A binder must persuade a protein surface to give up its water. On a site made of strands and loops, where charged and nonpolar groups lie side by side, that means covering greasy patches while leaving polar groups suitable partners. Here the target is the bacterial UPF0225 protein IPG46_13090, possibly a single domain of it, and the binder is an 80-residue minibinder. Nobody has measured binding; every structure and outcome here is a computed prediction.

Target sequence: MSSAGTGRGVIRPATAATCPCESGVAYSRCCRAYHLGTANAPTAGALMRSRYTAYVKRLAPYLHRTWHPDTRPNRLELDASPRWRGLTIIRSELGGADDETGVVEFVARYDGGALHETSDFVRLGSDDRRWVYLRAQPK

Starting binder: QKEANKLFRKLLDIIFKAARRARRRARRSSRSSRRSRRRARLTPEERQRLLEEYKKTVPGTSLSKSRLAFLISLINRLSQ

Predicted structure:
């Protein structure tokens, strides 16, 4: 059996290059610009998707800079993170172009379980006013 | 520490509840008026109440200077 078309740097079947956040478009047209820092996520929902994808891809610098400094852990333990299998956005409140806060409720699935969280987002900085993750709401 | 983190979370909860109420007002206003887009803004009374909670809470707290500045900045931005 020929393995032509295998993924870059790994030996496995070619898979669709859709973004892990389940937006339905390729990673290069979805979260990659945010991860590269060439654009900021324009909404809290987009930020949530980009942070989910950063967990999948273990992009610690991105998770660090999109986490509010006052709530960010001292050390981000990505090695303890599960293998993420999918994301479902349940609802969003606020988080748009004219908003100062945003709320996103989601389910992130992994082997053996799911994380159901409602997350708060805020704008950071006076100049670029980018969206950052603030906290998980208490249950 | 644990007490400072608990206090910070409590103040954030109060602020986010007020933001949610403002959003509900803006949504109701938009449905009854089609002439303008509505921003979710705190009323002056809501802003003052949040500032009073902040003032009542802060003098006995170990909250960091940056956390205090962040809370005030958030209240002010939600009022604009």
């Amino acid at each position: 059996m020929s393995s032509a078309g295998t993924g870059r740097g790994v030996i496995r079947p070619a898979t669709a290059a859709t973004c892990p956040c389940e937006s339905g478009v390729a990673y290069s047209r979805c979260c990659r610009a945010y991860h590269l820092g060439t654009a900021n996520a324009p909404t809290a929902g987009a930020l949530m998707r980009s942070r989910y994808t950063a967990y999948v891809k273990r992009l610690a610098p991105y998770l660090h800079r999109t986490w509010h400094p006052d709530t960010r852990p001292n050390r981000l333990e990505l090695d303890a993170s599960p293998r993420w299998r999918g994301l479902t956005i349940i609802r969003s409140e606020l988080g748009g172009a004219d908003d100062e806060t945003g709320v996103v409720e989601f389910v992130a699935r992994y082997d053996g379980g799911a994380l159901h969280e409602t997350s708060d987002f805020v704008r950071l900085g006076s100049d670029d006013r980018r969206w950052v993750y603030l906290r998980a709401q208490p249950k | 520490q644990k007490e400072a983190n608990k206090l910070f979370r409590k103040l954030l909860d109060i602020i986010f509840k007020a933001a949610r109420r403002a959003r509900r007002r803006a949504r109701r206003s938009s449905r009854s008026s089609r002439r303008s887009r509505r921003r979710a803004r705190l009323t002056p009374e809501e802003r003052q109440r949040l500032l009073e909670e902040y003032k009542k809470t802060v003098p006995g707290t170990s909250l960091s200077k940056s956390r205090l500045a962040f809370l005030i900045s958030l209240i002010n931005r939600l009022s604009q």

The best design so far is the parent of each mutant. The first parent has no reliably predicted position on the target.

## R67H and R77K

Is the mutant combining R67H and R77K an improvement or a regression? A predicted regression. Two arginines in the binder's third helix shorten, and only position 77 keeps a full positive charge. Neither design docks convincingly, so contacts cannot explain the loss.

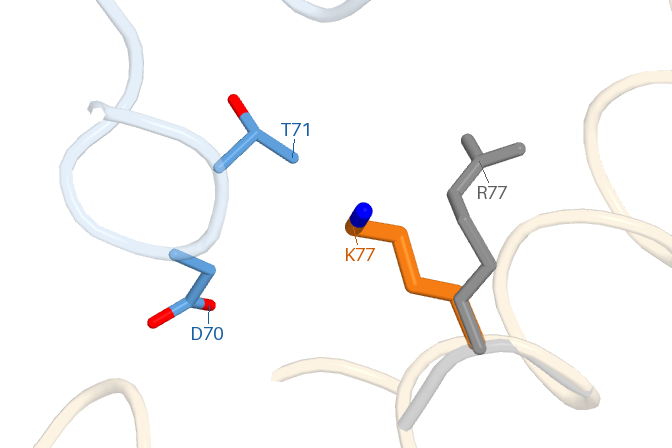
R77K near target Asp70 and Thr71, with the parent overlaid on the mutant's pose; old side chains are gray, new ones orange and target residues blue. Each close-up shows one of several predicted models, with close polar atoms joined by dashes; the description keeps to bonds found in a majority of the models.

## L74I

Would L74I tighten or loosen the grip? Loosen it, the prediction says. Isoleucine branches closer to the backbone, which generally suits a helix less well than leucine does. That may matter in the binder's third helix, but the docking remains uncertain.

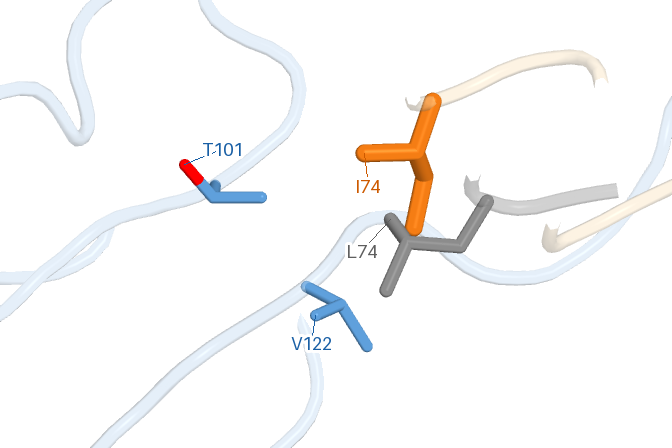
L74I with target Thr101 and Val122.

## R77M

Does R77M cost us anything? Yes, predicted binding falls. Methionine keeps a long, flexible side chain at binder position 77 but drops the charge. No trustworthy interface appears to show why this hurts.

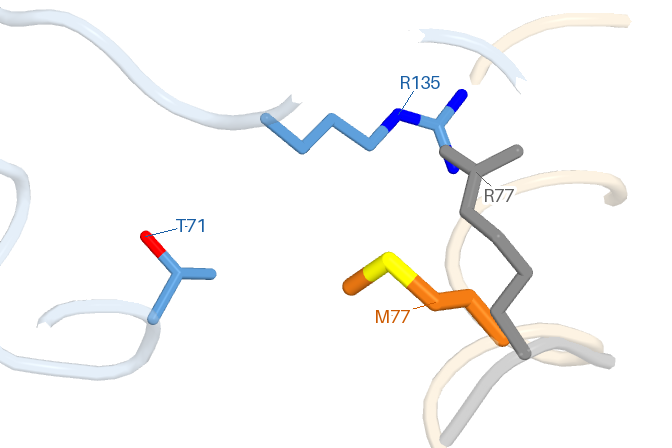
R77M near target Thr71 and Arg135, with the parent overlaid on the mutant's pose.

## R67N

What does R67N do to binding? It is expected to weaken it. The binder trades a long, charged side chain for a short, neutral amide and still finds no definite position.

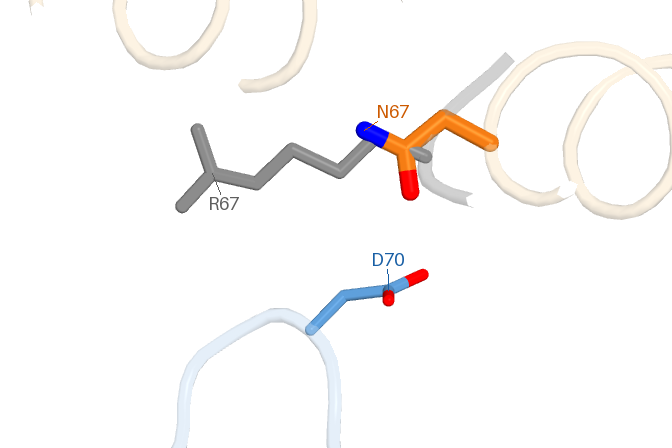
R67N with target Asp70.

## R39S and R67N

Should R39S together with R67N be avoided? Yes, modelled binding drops. Adding a serine in a binder loop does not rescue R67N, and the placement stays unresolved.

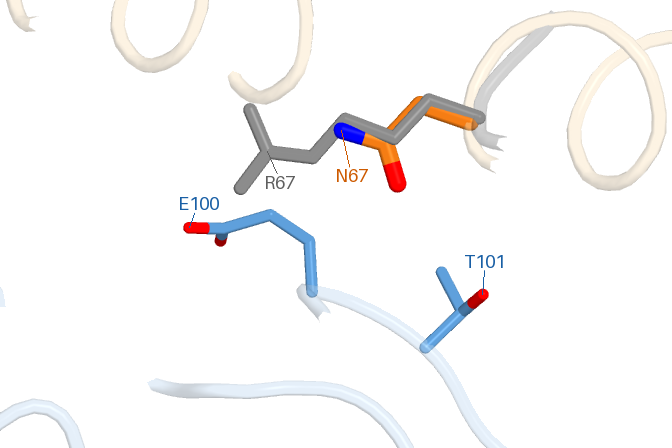
R67N near target Glu100 and Thr101, with the parent overlaid on the mutant's pose.

## R67I

How does R67I change affinity? It probably lowers it, by computation. A nonpolar residue at binder position 67 also falls short of arginine, again without dependable contacts to interpret. The starting design remains the parent.

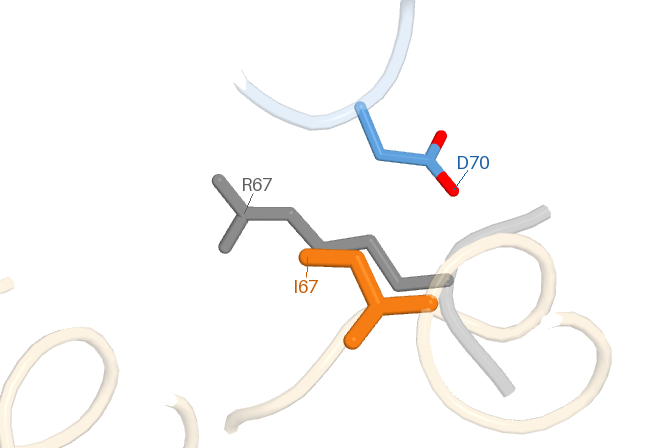
R67I with target Asp70.

## R9H

Does R9H improve on the parent or set it back? It is a large predicted improvement, and the binder now docks in a well-defined way. His9, in its first helix, rests against target Arg135 and hydrogen-bonds to it, including through the backbone. The old arginine may have repelled Arg135, whereas a mostly neutral histidine can accept a hydrogen bond from it. This mutant becomes the parent.

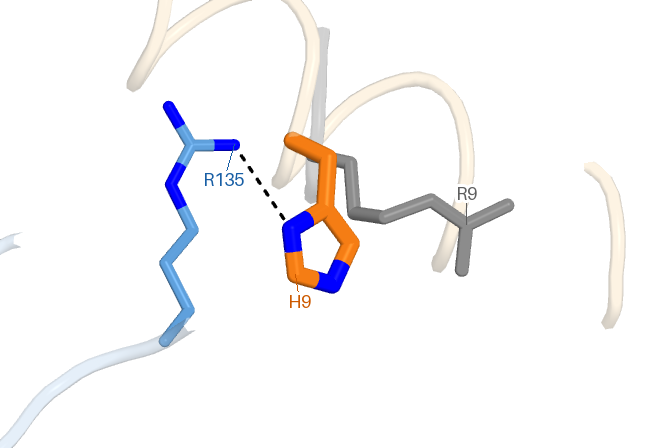
R9H with target Arg135.

## S32L

Would S32L make the grip tighter or looser? Likely neither, in the model. Position 32 lies further along the binder's first helix, and neither serine nor leucine makes lasting contact with the target. The extra nonpolar surface seems to have nothing to cover, and the parent stays.

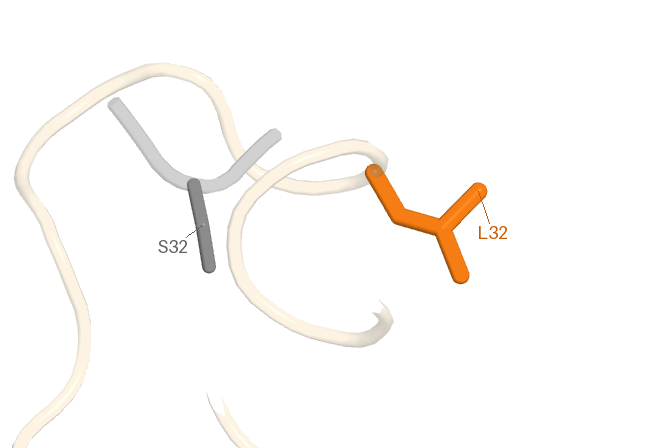
S32L, with the parent overlaid on the mutant's pose and no target residue close enough to draw.

## R39E and L74V

Do R39E and L74V carry a cost? Yes, much predicted binding is lost. In the parent, binder Arg39 grazes target Asp98 from a loop, and binder Leu74 lies against target Val122. The mutant no longer docks reliably. Glutamate might repel the aspartate, or valine might be too short to reach its partner; this pair cannot tell us which matters.

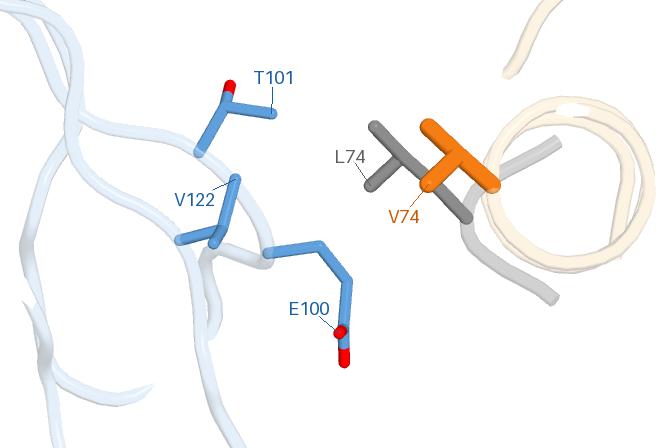
L74V near target Glu100, Thr101 and Val122, with the mutant overlaid on the parent's pose.

## R77Q

What happens to binding with R77Q? It weakens in the prediction. Binder Arg77 leans on target Glu100 and Arg129, despite sharing the latter's charge. Glutamine removes that repulsion but touches only Glu100, and neighbouring binder Leu78 loses its own contact with Glu100. Arginine's reach and attraction to the glutamate may outweigh the nearby like charge.

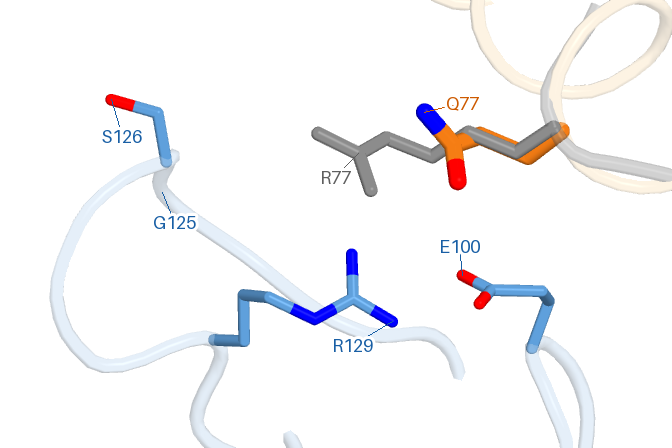
R77Q with target Glu100, Gly125, Ser126 and Arg129.

## L12K

Is L12K one to avoid? Yes, computed binding drops sharply. Leu12, in the binder's first helix, nestles against target Leu134 and Arg135; with lysine, the defined docking disappears. A plausible reason is that a positive charge now faces both a greasy side chain and another positive charge.

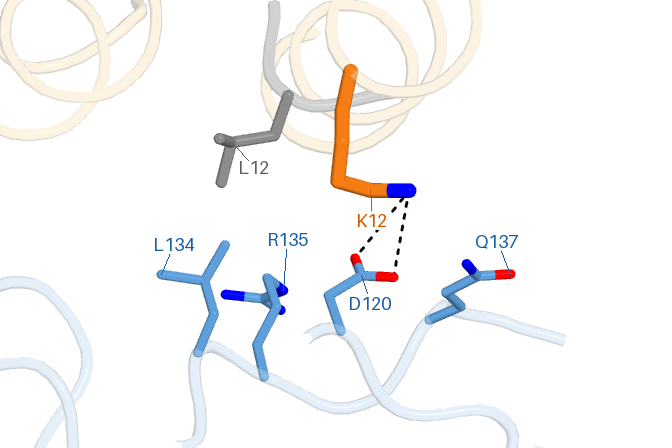
L12K with target Asp120, Leu134, Arg135 and Gln137.

## A19Q and R77D

How do A19Q and R77D affect affinity? They are predicted to lower it greatly, and the binder sits differently. Its Ala19 brushed target Leu94 and Thr101, whereas Gln19 skims target Asp70. Binder position 77 leaves target Glu100 and Arg129 for Arg135 and Pro138, forming a salt bridge with Arg135. That bridge apparently cannot repay the loss of the old arrangement, though neither mutation can be blamed alone.

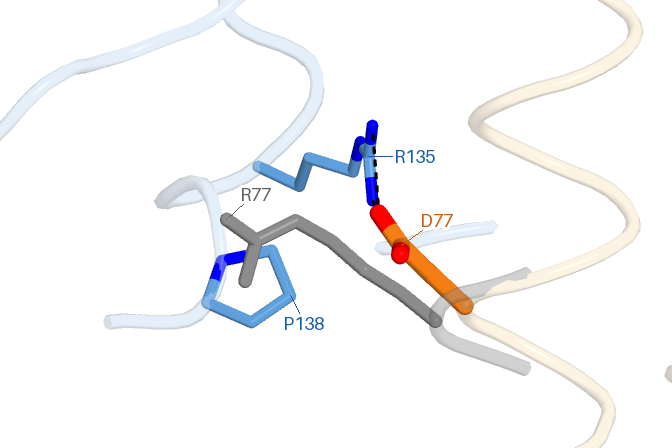
R77D near target Arg135 and Pro138, with the parent overlaid on the mutant's pose.

## A19M and R20I

Are A19M and R20I a step forward or back? Forward, according to the prediction. Both sit in the binder's first helix. Met19 touches target Leu94 and Thr101 as lightly as alanine did, and Ile20 rests on target Glu93 as arginine did. With the partners unchanged, contacts do not explain the gain, and the credit belongs to the pair. Both join R9H in the new parent.

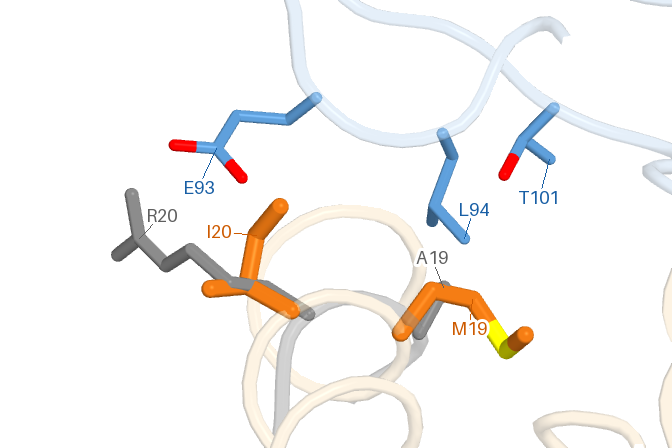
R20I and A19M with target Glu93, Leu94 and Thr101.

## K2E

Would K2E strengthen or relax the hold? Neither, as modelled. The charge reverses near the start of the binder's first helix, but neither residue consistently reaches the target, which probably explains the indifference. The mutation is not kept.

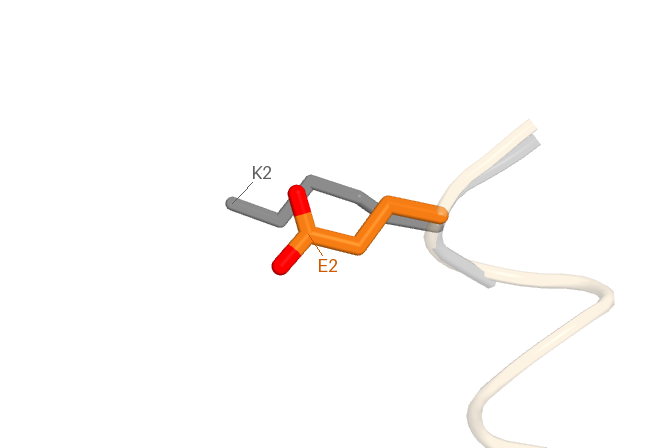
K2E, with no target residue close enough to draw.

## R67S and F70E

Is there a price for R67S with F70E? Yes, a large loss of predicted binding. In the binder's third helix, Phe70 covers target His68, Val122 and Leu134; glutamate gives these up for a hydrogen bond to the backbone of target Gly125. Binder Arg67 lies against target Asp70 and hydrogen-bonds to its backbone. Ser67 still bonds to that residue but loses the packing, and the bond from binder Ser66 to it disappears. Uncovering the nonpolar patch is a likely cause, although the two mutations are not separated.

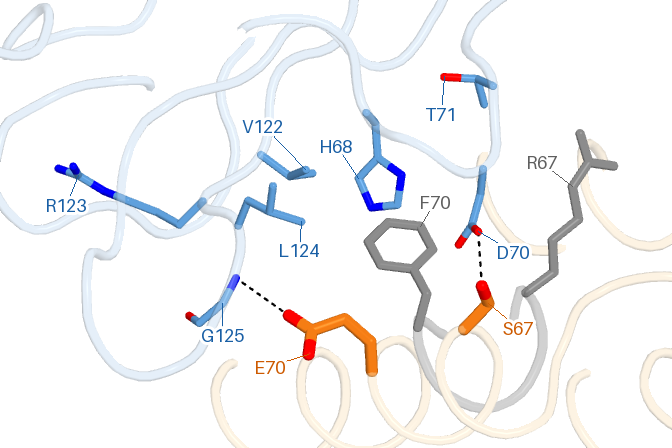
F70E and R67S with target His68, Asp70, Val122 and Gly125 among the nearby residues.

## F16I

What does F16I do to the interaction? It severely weakens predicted binding. From the binder's first helix, Phe16 spreads across target Thr101, Val103, Asp120, Val122 and Leu134. With isoleucine, the docking becomes uncertain. Being nonpolar seems insufficient here: a smaller, branched side chain presumably cannot fill the space of the broad, flat ring.

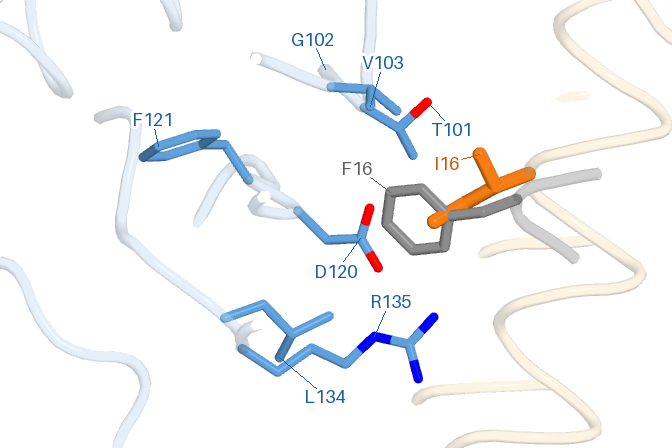
F16I with target Thr101, Val103, Asp120 and Leu134 among the nearby residues.

## D13S

Should we steer clear of D13S? Not necessarily; it is neutral in the prediction. Asp13, in the binder's first helix, has only glancing contact with target Arg135, and serine forms a hydrogen bond to it. The new bond may simply offset a lost charge attraction. The parent is retained.

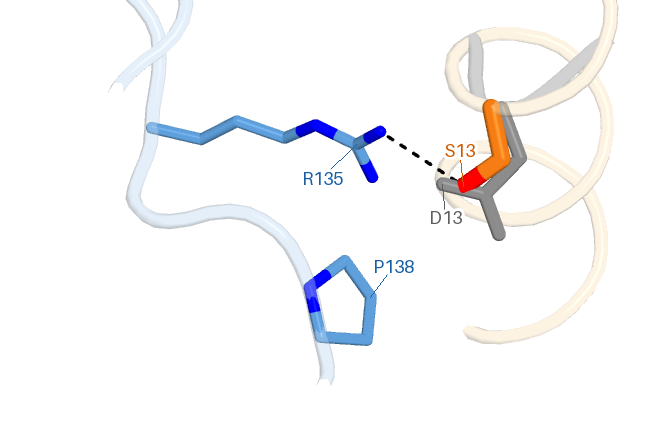
D13S with target Arg135 and Pro138.

## What this target asks of a binder

The best design carries R9H, A19M and R20I. It is predicted to bind far better than the starting design, through a confidently modelled interface.

Final binder: QKEANKLFHKLLDIIFKAMIRARRRARRSSRSSRRSRRRARLTPEERQRLLEEYKKTVPGTSLSKSRLAFLISLINRLSQ

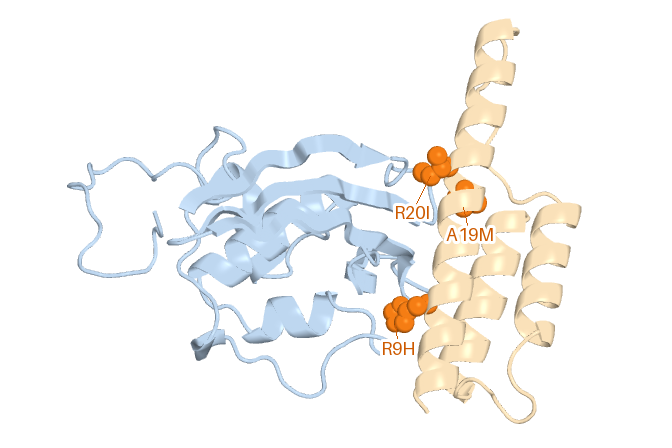
The final complex, with the target pale blue, the binder pale orange and side chains that differ from the start as orange spheres.

The predictions favor a nonpolar core, supplied by the binder's first and third helices, over the target strands bearing Val103, Val122 and Leu134. Binder position 16 prefers an aromatic ring and position 12 an uncharged, greasy residue. Binder Phe70 and Leu74 complete the core, though in the docked design they are only changed alongside other mutations.

Around that core, the predictions favor histidine over arginine at binder position 9, facing target Arg135. They also favor keeping binder Arg77 beside target Glu100, and binder Ser66 and Arg67 at target Asp70. Binder Met19 and Ile20 help as a pair near target Glu93 and Leu94. Binder Phe8, Arg23 and Leu78 add packing but go untested, while positions 2, 13 and 32 tolerate the substitutions tried.

The predictions argue against placing charge in the core, shrinking its side chains, or giving up broad packing for a new hydrogen bond or salt bridge.